User: The target is the bacillithiol system redox-active protein YtxJ from Paenibacillus.

Target sequence: MKHPMPLVTIKQWEEALTGSAGLPVLVFKHSSLCSVSSGAYDELAAWLEDAVTLSLSCFVVDVVEYSAVSQAIAASVGIRHESPQTLFIENGIVTWHASHWSITYSALEDHLGNHCEK

Starting minibinder sequence: GELLRMLRREKDILDAADYELVSDAEAIRRRLVIVRERLRRAGGGEAADAARAEIAQLKRDLARDERLIPRVRAVLPIVRAAYEEERGRYENQ

Predicted structure:
């Protein structure tokens, strides 16, 4: 299954962050309220759908509905909150992030292609 | 109680909605500056057509945000006040 798993509790986020020591984590922050996020989500979804094998775990958080989780993410990793935003986490550290119109299929492929077998 | 938790959740959702809509509108305004310059440089052709289409979509998205912000801002102080009143009742017990 190649859909992001929702993060709806701080505990789920803490488990994802801890798990990033074993398998890298990709977090997508989006707003169901703002239509601008849908373009970025389409880019991510297309990239995930092209993968035969992924060597990462992918999560999504709704920054309006679950703002406490979104704030906890920003506080944990020290990256300024934006929406839409994607954060790539290895061993508890963000090693790549992109926001708004920088979230493209090409950017995902260029930075994360080594975690995606097509 | 239940009432305090419900008011806190509603307040948090409205606070987040206000923040996210304002931030989204600001991002769109910055993007419009970029795409309008791209249009000027393109002059014509497929690049100009693509820039015009993006500008049209950005303007629709911005207009939506600008309609929603005052609606959120009309409700938010009412919910905030209700939350603070209920929280104060708990602190006085």
């Amino acid at each position: 299954m190649k859909h992001p798993m929702p993060l709806v509790t701080i505990k789920q986020w803490e488990e994802a962050l801890t798990g990033s020591a074993g398998l890298p984590v990709l977090v997508f922050k989006h707003s169901s309220l703002c239509s601008v996020s849908s373009g970025a989500y389409d880019e991510l979804a297309a990239w995930l759908e092209d993968a035969v094998t992924l060597s990462l775990s992918c999560f999504v958080v709704d920054v309006v509905e679950y703002s406490a989780v979104s704030q906890a993410i920003a506080a944990s990793v020290g990256i300024r909150h934006e929406s839409p935003q994607t954060l790539f986490i290895e061993n508890g550290i963000v090693t790549w992030h992109a926001s708004h119109w920088s979230i493209t299929y090409s950017a995902l492929e260029d930075h994360l292609g080594n975690h995606c077998e097509k | 109680g239940e009432l305090l938790r419900m008011l806190r959740r509603e307040k948090d959702i409205l606070d987040a909605a206000d923040y996210e809509l304002v931030s989204d509108a600001e991002a769109i305004r910055r993007r419009l500056v970029i795409v309008r310059e791209r249009l000027r440089r393109a002059g014509g052709g497929e690049a100009a057509d693509a820039a015009r289409a993006e500008i049209a979509q950005l303007k629709r998205d911005l207009a939506r945000d600008e309609r929603l912000i005052p609606r959120v801002r009309a409700v938010l102080p009412i919910v905030r006040a209700a939350y603070e009143e209920e929280r104060g009742r708990y602190e006085n017990q």

Expert: Every structure and every effect on binding here is computed, not measured.

User: Would the A16E variant outcompete the starting design, our first incumbent, for the target?

Expert: No, it is predicted to lose by a wide margin. A16, in the binder's first helix, rests against target V64, whereas the glutamate variant has no reliable bound position. A larger, charged side chain probably fits poorly against that nonpolar valine.

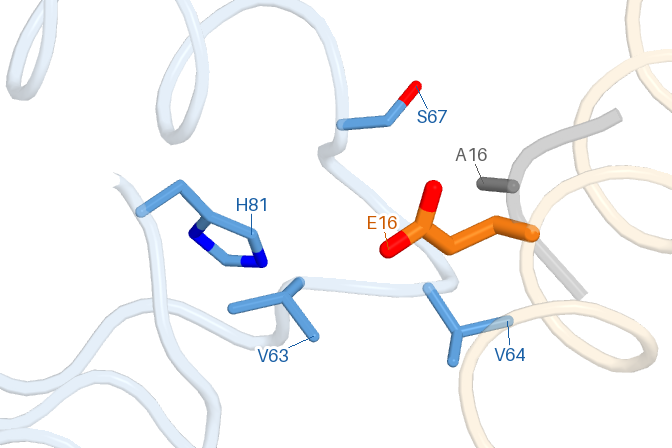
A16E is shown with the old side chain in gray, the new one in orange, and target V63, V64, S67 and H81 in blue. Each close-up shows one of several predicted models, with close polar atoms joined by dashes; the description keeps to bonds found in a majority of the models.

User: Does the I13M variant lose affinity for the target?

Expert: Yes, much of the predicted affinity is lost. I13, in the first helix, only grazes target V64 and E65, yet methionine leaves the docking uncertain. Such light contacts do not explain so large a loss.

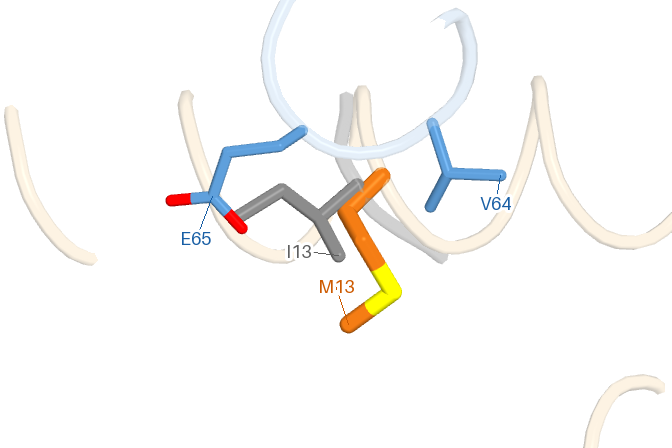
I13M is overlaid on the incumbent's pose beside target V64 and E65.

User: After E20Y, does the binder bind more or less avidly?

Expert: Far less avidly, the prediction suggests. E20, in the first helix, lies against target V63 and V64 and hydrogen-bonds to target H81. With tyrosine, no convincing complex emerges. A bulky, neutral ring presumably cannot replace a slender chain ending in a carboxylate.

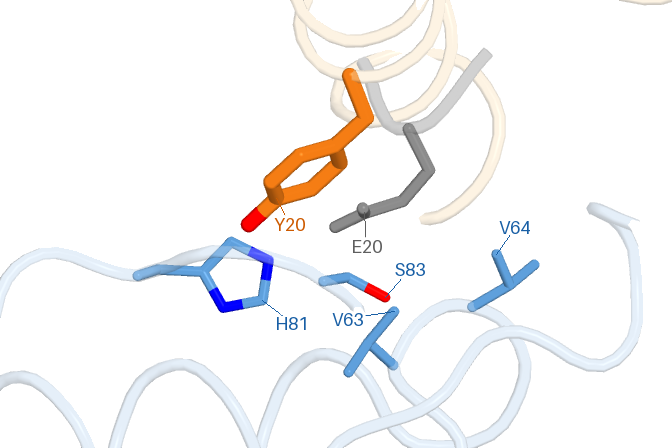
E20Y is overlaid on the incumbent's pose among target V63, V64, H81 and S83.

User: Say we engineer E20D into the binder. Gain, loss, or no real change?

Expert: A predicted loss. Aspartate keeps the hydrogen bond to target H81 but gives up target V63 and V64, while binder Y19 settles against that histidine. Being one carbon shorter, it seems to preserve glutamate's polar role without covering the valines.

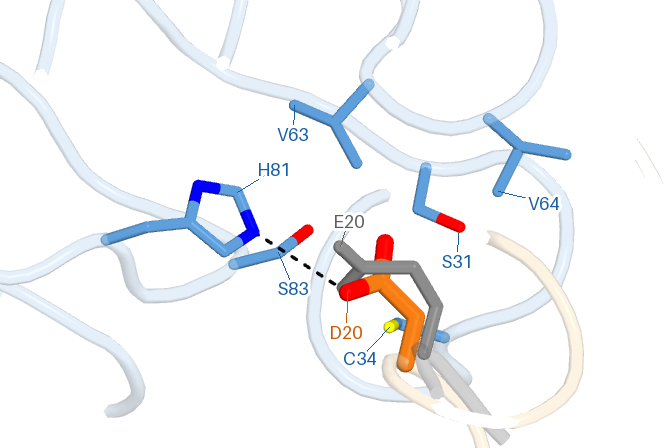
E20D is shown with target S31, C34, V63, V64, H81 and S83.

User: How does binding shift, if at all, with R31L?

Expert: Predicted binding shifts sharply downward. R31, in the first helix, leans on target W101. Leucine still touches that ring, but binder A27 loses contact with target H100. Arginine's flat, positive tip can interact favorably with an aromatic face, which may be what leucine lacks.

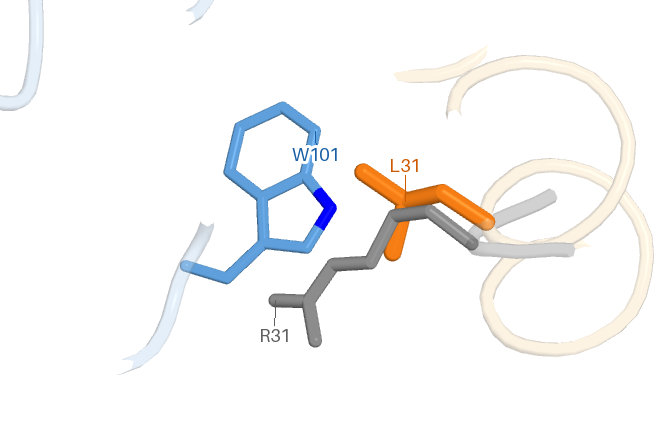
R31L is shown beside target W101.

User: Is A16L bad news for binding?

Expert: Yes, very bad news in the prediction. Leucine touches target V64 as alanine does, but the surroundings rearrange. Binder E20 leaves target V63 and V64 for L33 and C34, adding a hydrogen bond to target S31, and binder R9 loses its salt bridge to target E65. Together with A16E, this suggests that position 16 has room only for something small.

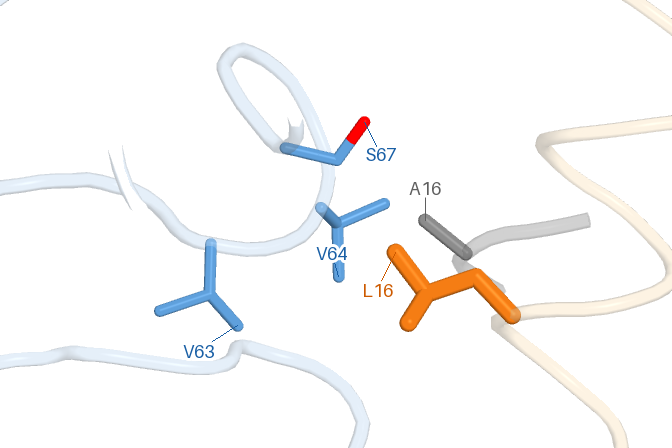
A16L is shown with target V63, V64 and S67.

User: Would the D12Y variant outcompete the incumbent?

Expert: No, it is expected to lose heavily. D12, in the first helix, just brushes target S67, and with tyrosine the binder cannot be placed with confidence. The ring might crowd this edge of the site, though the contacts do not establish that.

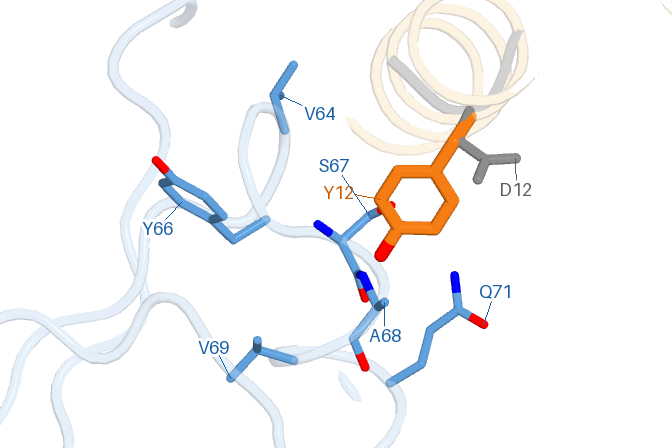
D12Y is overlaid on the incumbent's pose near target V64, Y66, S67 and Q71.

User: Does the R9M variant lose affinity?

Expert: No, predicted affinity is about preserved. R9, in the first helix, forms a salt bridge with target E65. Methionine makes no lasting contact, while binder D61 gains packing against target S35. The salt bridge appears dispensable, but without an improvement the incumbent keeps R9.

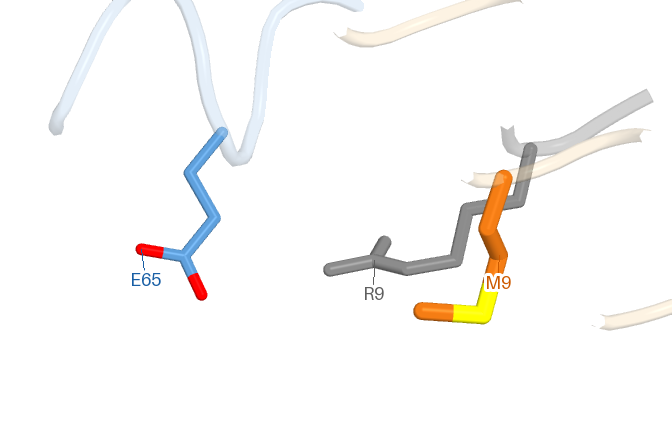
R9M is shown beside target E65.

User: After A17Y, is binding more or less avid?

Expert: Much less avid, as modelled. A17, in the first helix, lightly touches target L33 and V64, and the tyrosine variant finds no dependable fit. The space between those two residues is probably too tight for an aromatic ring.

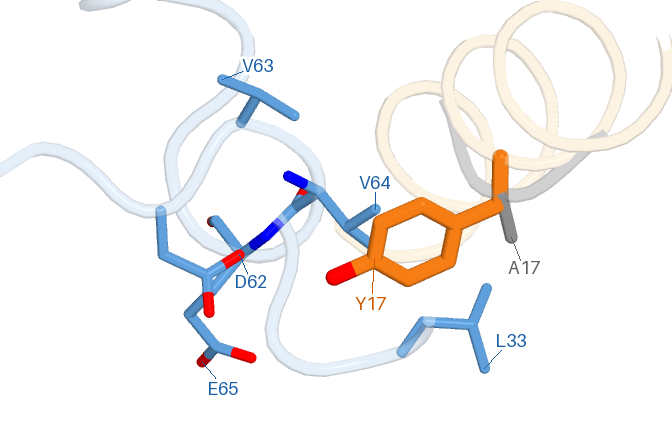
A17Y is overlaid on the incumbent's pose near target L33, V63 and V64.

User: Say we introduce R31E. Gain, loss, or no real change?

Expert: A large predicted loss. Arginine's contact with target W101 gives way to an uncertain complex. A negative carboxylate is a poor partner for tryptophan's electron-rich face, so this result and R31L both point toward a need for arginine's charge or reach.

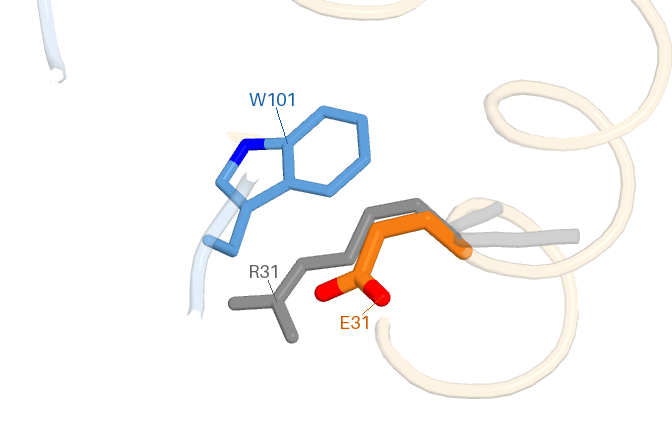
R31E is overlaid on the incumbent's pose beside target W101.

User: Which way does binding move, if at all, with L21R?

Expert: It moves steeply downward in the prediction. L21, in the first helix, makes a hydrophobic contact with target L33, while the arginine variant has no well-defined placement. Putting a charge against that leucine is likely to be costly.

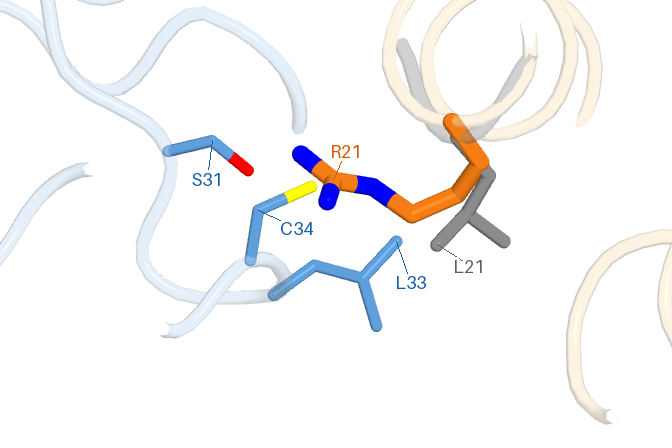
L21R is overlaid on the incumbent's pose with target S31, L33 and C34.

User: Does Y19H spell trouble for binding?

Expert: Yes, computed binding suffers badly. Y19, in the first helix, makes only glancing contact with target H81, but histidine leaves the bound arrangement in doubt. The contacts give no clear reason for this sensitivity.

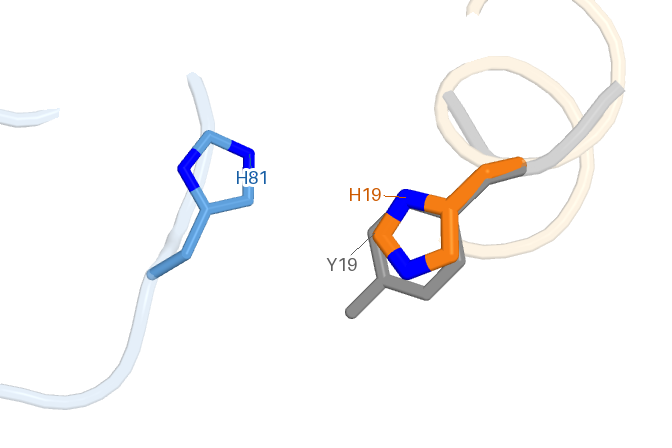
Y19H is shown beside target H81.

User: Would the A27D variant beat the incumbent to the target?

Expert: No, it is predicted to fall far behind. A27, in the first helix, nestles against target H100 and W101, and aspartate yields no trustworthy docking. A carboxylate tucked against those rings would probably shed water with little in return.

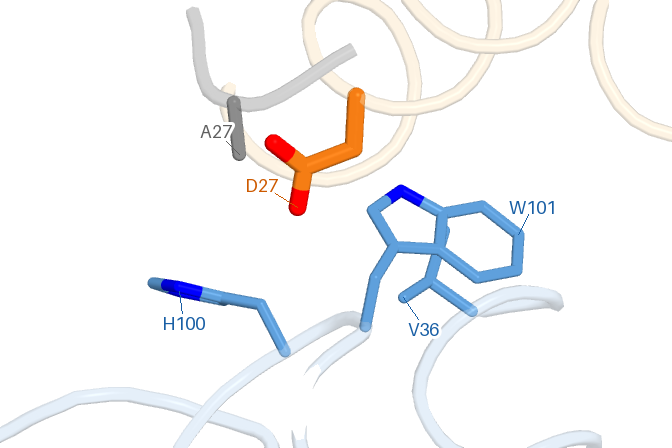
A27D is shown with target V36, H100 and W101.

User: Does E20H cost the binder affinity?

Expert: Yes, modelled affinity drops greatly. In place of glutamate's contacts with target V63, V64 and H81, there is no settled interface. Histidine can form hydrogen bonds, but apparently lacks the shape or negative charge that suits this spot.

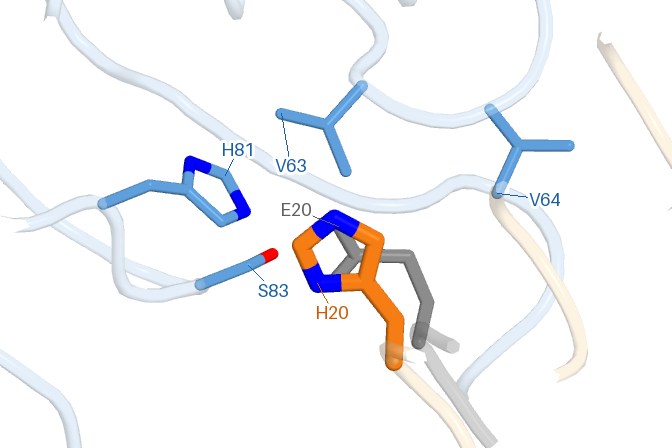
E20H is overlaid on the incumbent's pose among target V63, V64, H81 and S83.

User: After E20Q, does the binder hold the target more or less avidly?

Expert: Far less avidly, by prediction. Glutamine is nearly glutamate's size, yet the arrangement against target V63, V64 and H81 is no longer reliably found. Since aspartate is the least damaging replacement and keeps the H81 bond, negative charge seems to matter most, with length second.

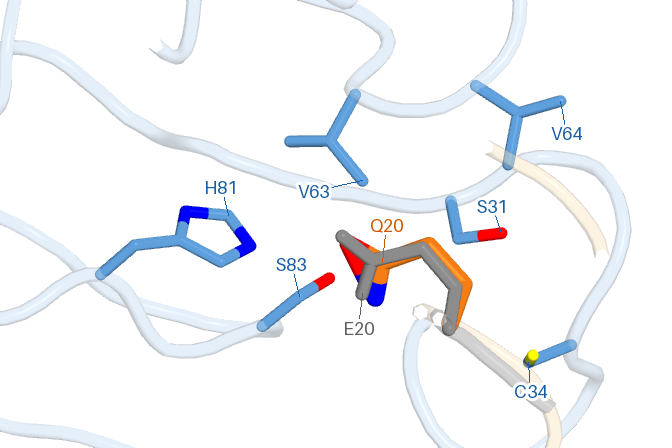
E20Q is overlaid on the incumbent's pose with target S31, C34, V63, V64, H81 and S83.

User: Say we build in Y90S. Gain, loss, or no real change?

Expert: A predicted gain. Position 90 lies in the second helix, near the end of the binder, and neither tyrosine nor serine makes a persistent target contact. The effect may be indirect, as the interface does not explain it. The Y90S variant becomes the incumbent.

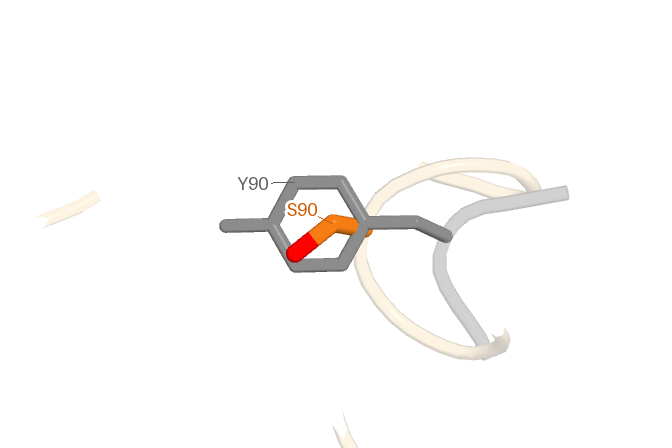
Y90S is shown with no target residue close enough to be drawn.

User: With Y90S in place, how does binding shift, if at all, with R31E?

Expert: Computed binding shifts far downward again. Arginine rests on target W101 in this incumbent too, and glutamate once more leaves the complex unresolved. Whatever Y90S contributes, it does not offset the apparent mismatch between an acid and that ring.

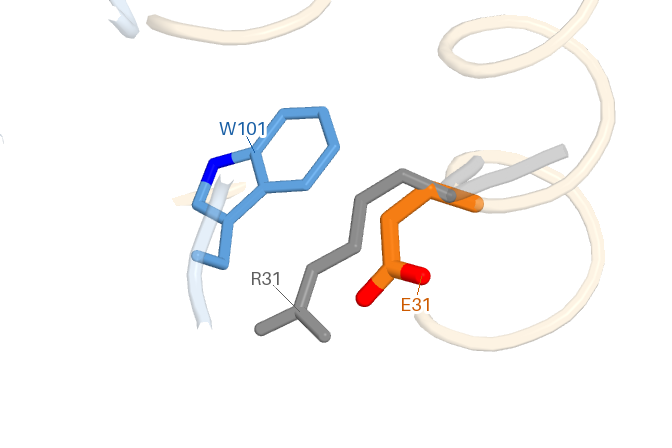
R31E is overlaid on the Y90S incumbent's pose beside target W101.

User: Is R64K bad news for binding?

Expert: No, the prediction is good news. R64, in the binder's second helix, hydrogen-bonds to the backbone of target L33, whereas lysine only skims target L33 and S35. Meanwhile, binder I28 gains packing against target V36, and binder D61 against target S35. Lysine keeps the positive charge with a smaller tip, which may let these residues sit more snugly. R64K joins Y90S in the incumbent.

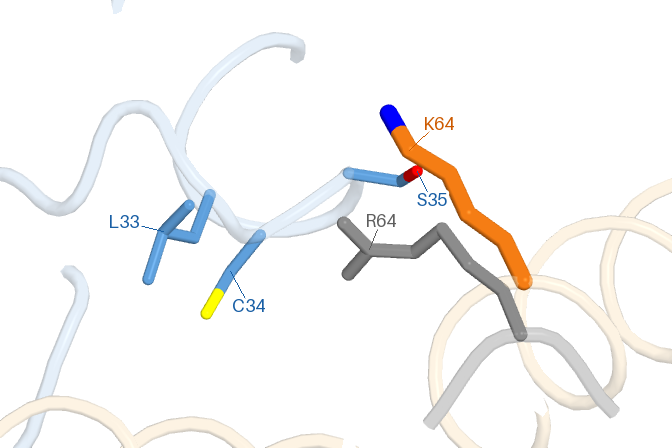
R64K is shown with target L33, C34 and S35.

User: Would the A27M variant outcompete this incumbent?

Expert: Plausibly not, as the two are predicted to be evenly matched. Here binder A27 contacts target W101, and methionine reaches target H100 as well, to no evident benefit. There seems to be room for a larger nonpolar side chain, which suggests that charge is the problem in A27D. The incumbent keeps alanine.

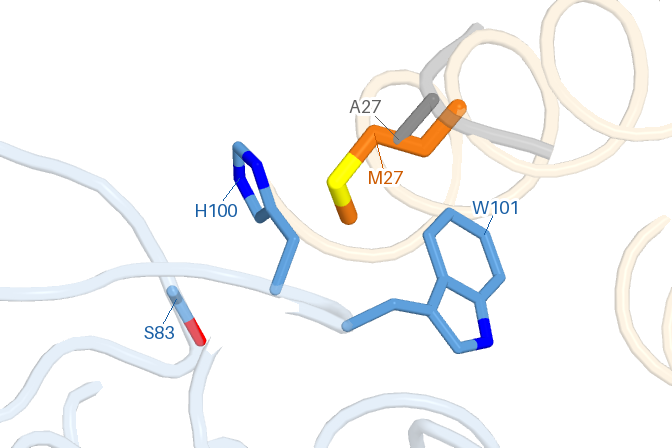
A27M is shown with target S83, H100 and W101.

User: Which design is best overall?

Expert: The one carrying Y90S and R64K. It is predicted to bind far better than the start, with a confidently modelled interface.

Final sequence: GELLRMLRREKDILDAADYELVSDAEAIRRRLVIVRERLRRAGGGEAADAARAEIAQLKRDLAKDERLIPRVRAVLPIVRAAYEEERGRSENQ

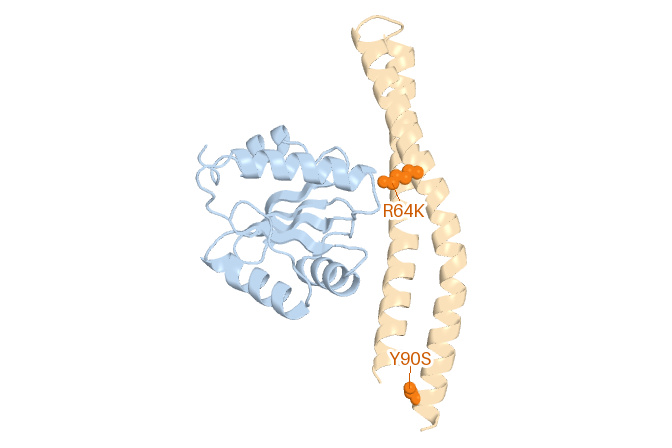
The whole final complex is shown with the target in pale blue, the binder in pale orange, and the side chains changed by R64K and Y90S as orange spheres.

User: What does this target want from a binder?

Expert: The predictions favor a helix laid across a site made mostly of loops. Binder position 20 calls for glutamate, whose carboxylate bonds to target H81 while its chain covers target V63 and V64. Nearby, they favor small residues at binder positions 16 and 17, and a hydrophobic leucine at 21 against target L33. Binder D24 meets target C34 and V36, though no variant tests it.

Target W101 gathers binder A27, I28, R31 and L58. Here the predictions favor arginine at 31 and a nonpolar residue at 27, either alanine or methionine. On the second helix, where binder D61 meets target S35, they prefer lysine to arginine at 64 and, away from the interface, serine to tyrosine at 90. The salt bridge from binder R9 looks optional.

They argue against bulk at binder positions 16 and 17, a neutral or shorter residue at 20, arginine at 21, an acid at 27 or 31, and leucine at 31. They also favor keeping binder D12, I13 and Y19, each of which hardly touches the target yet tolerates its one tested replacement very poorly.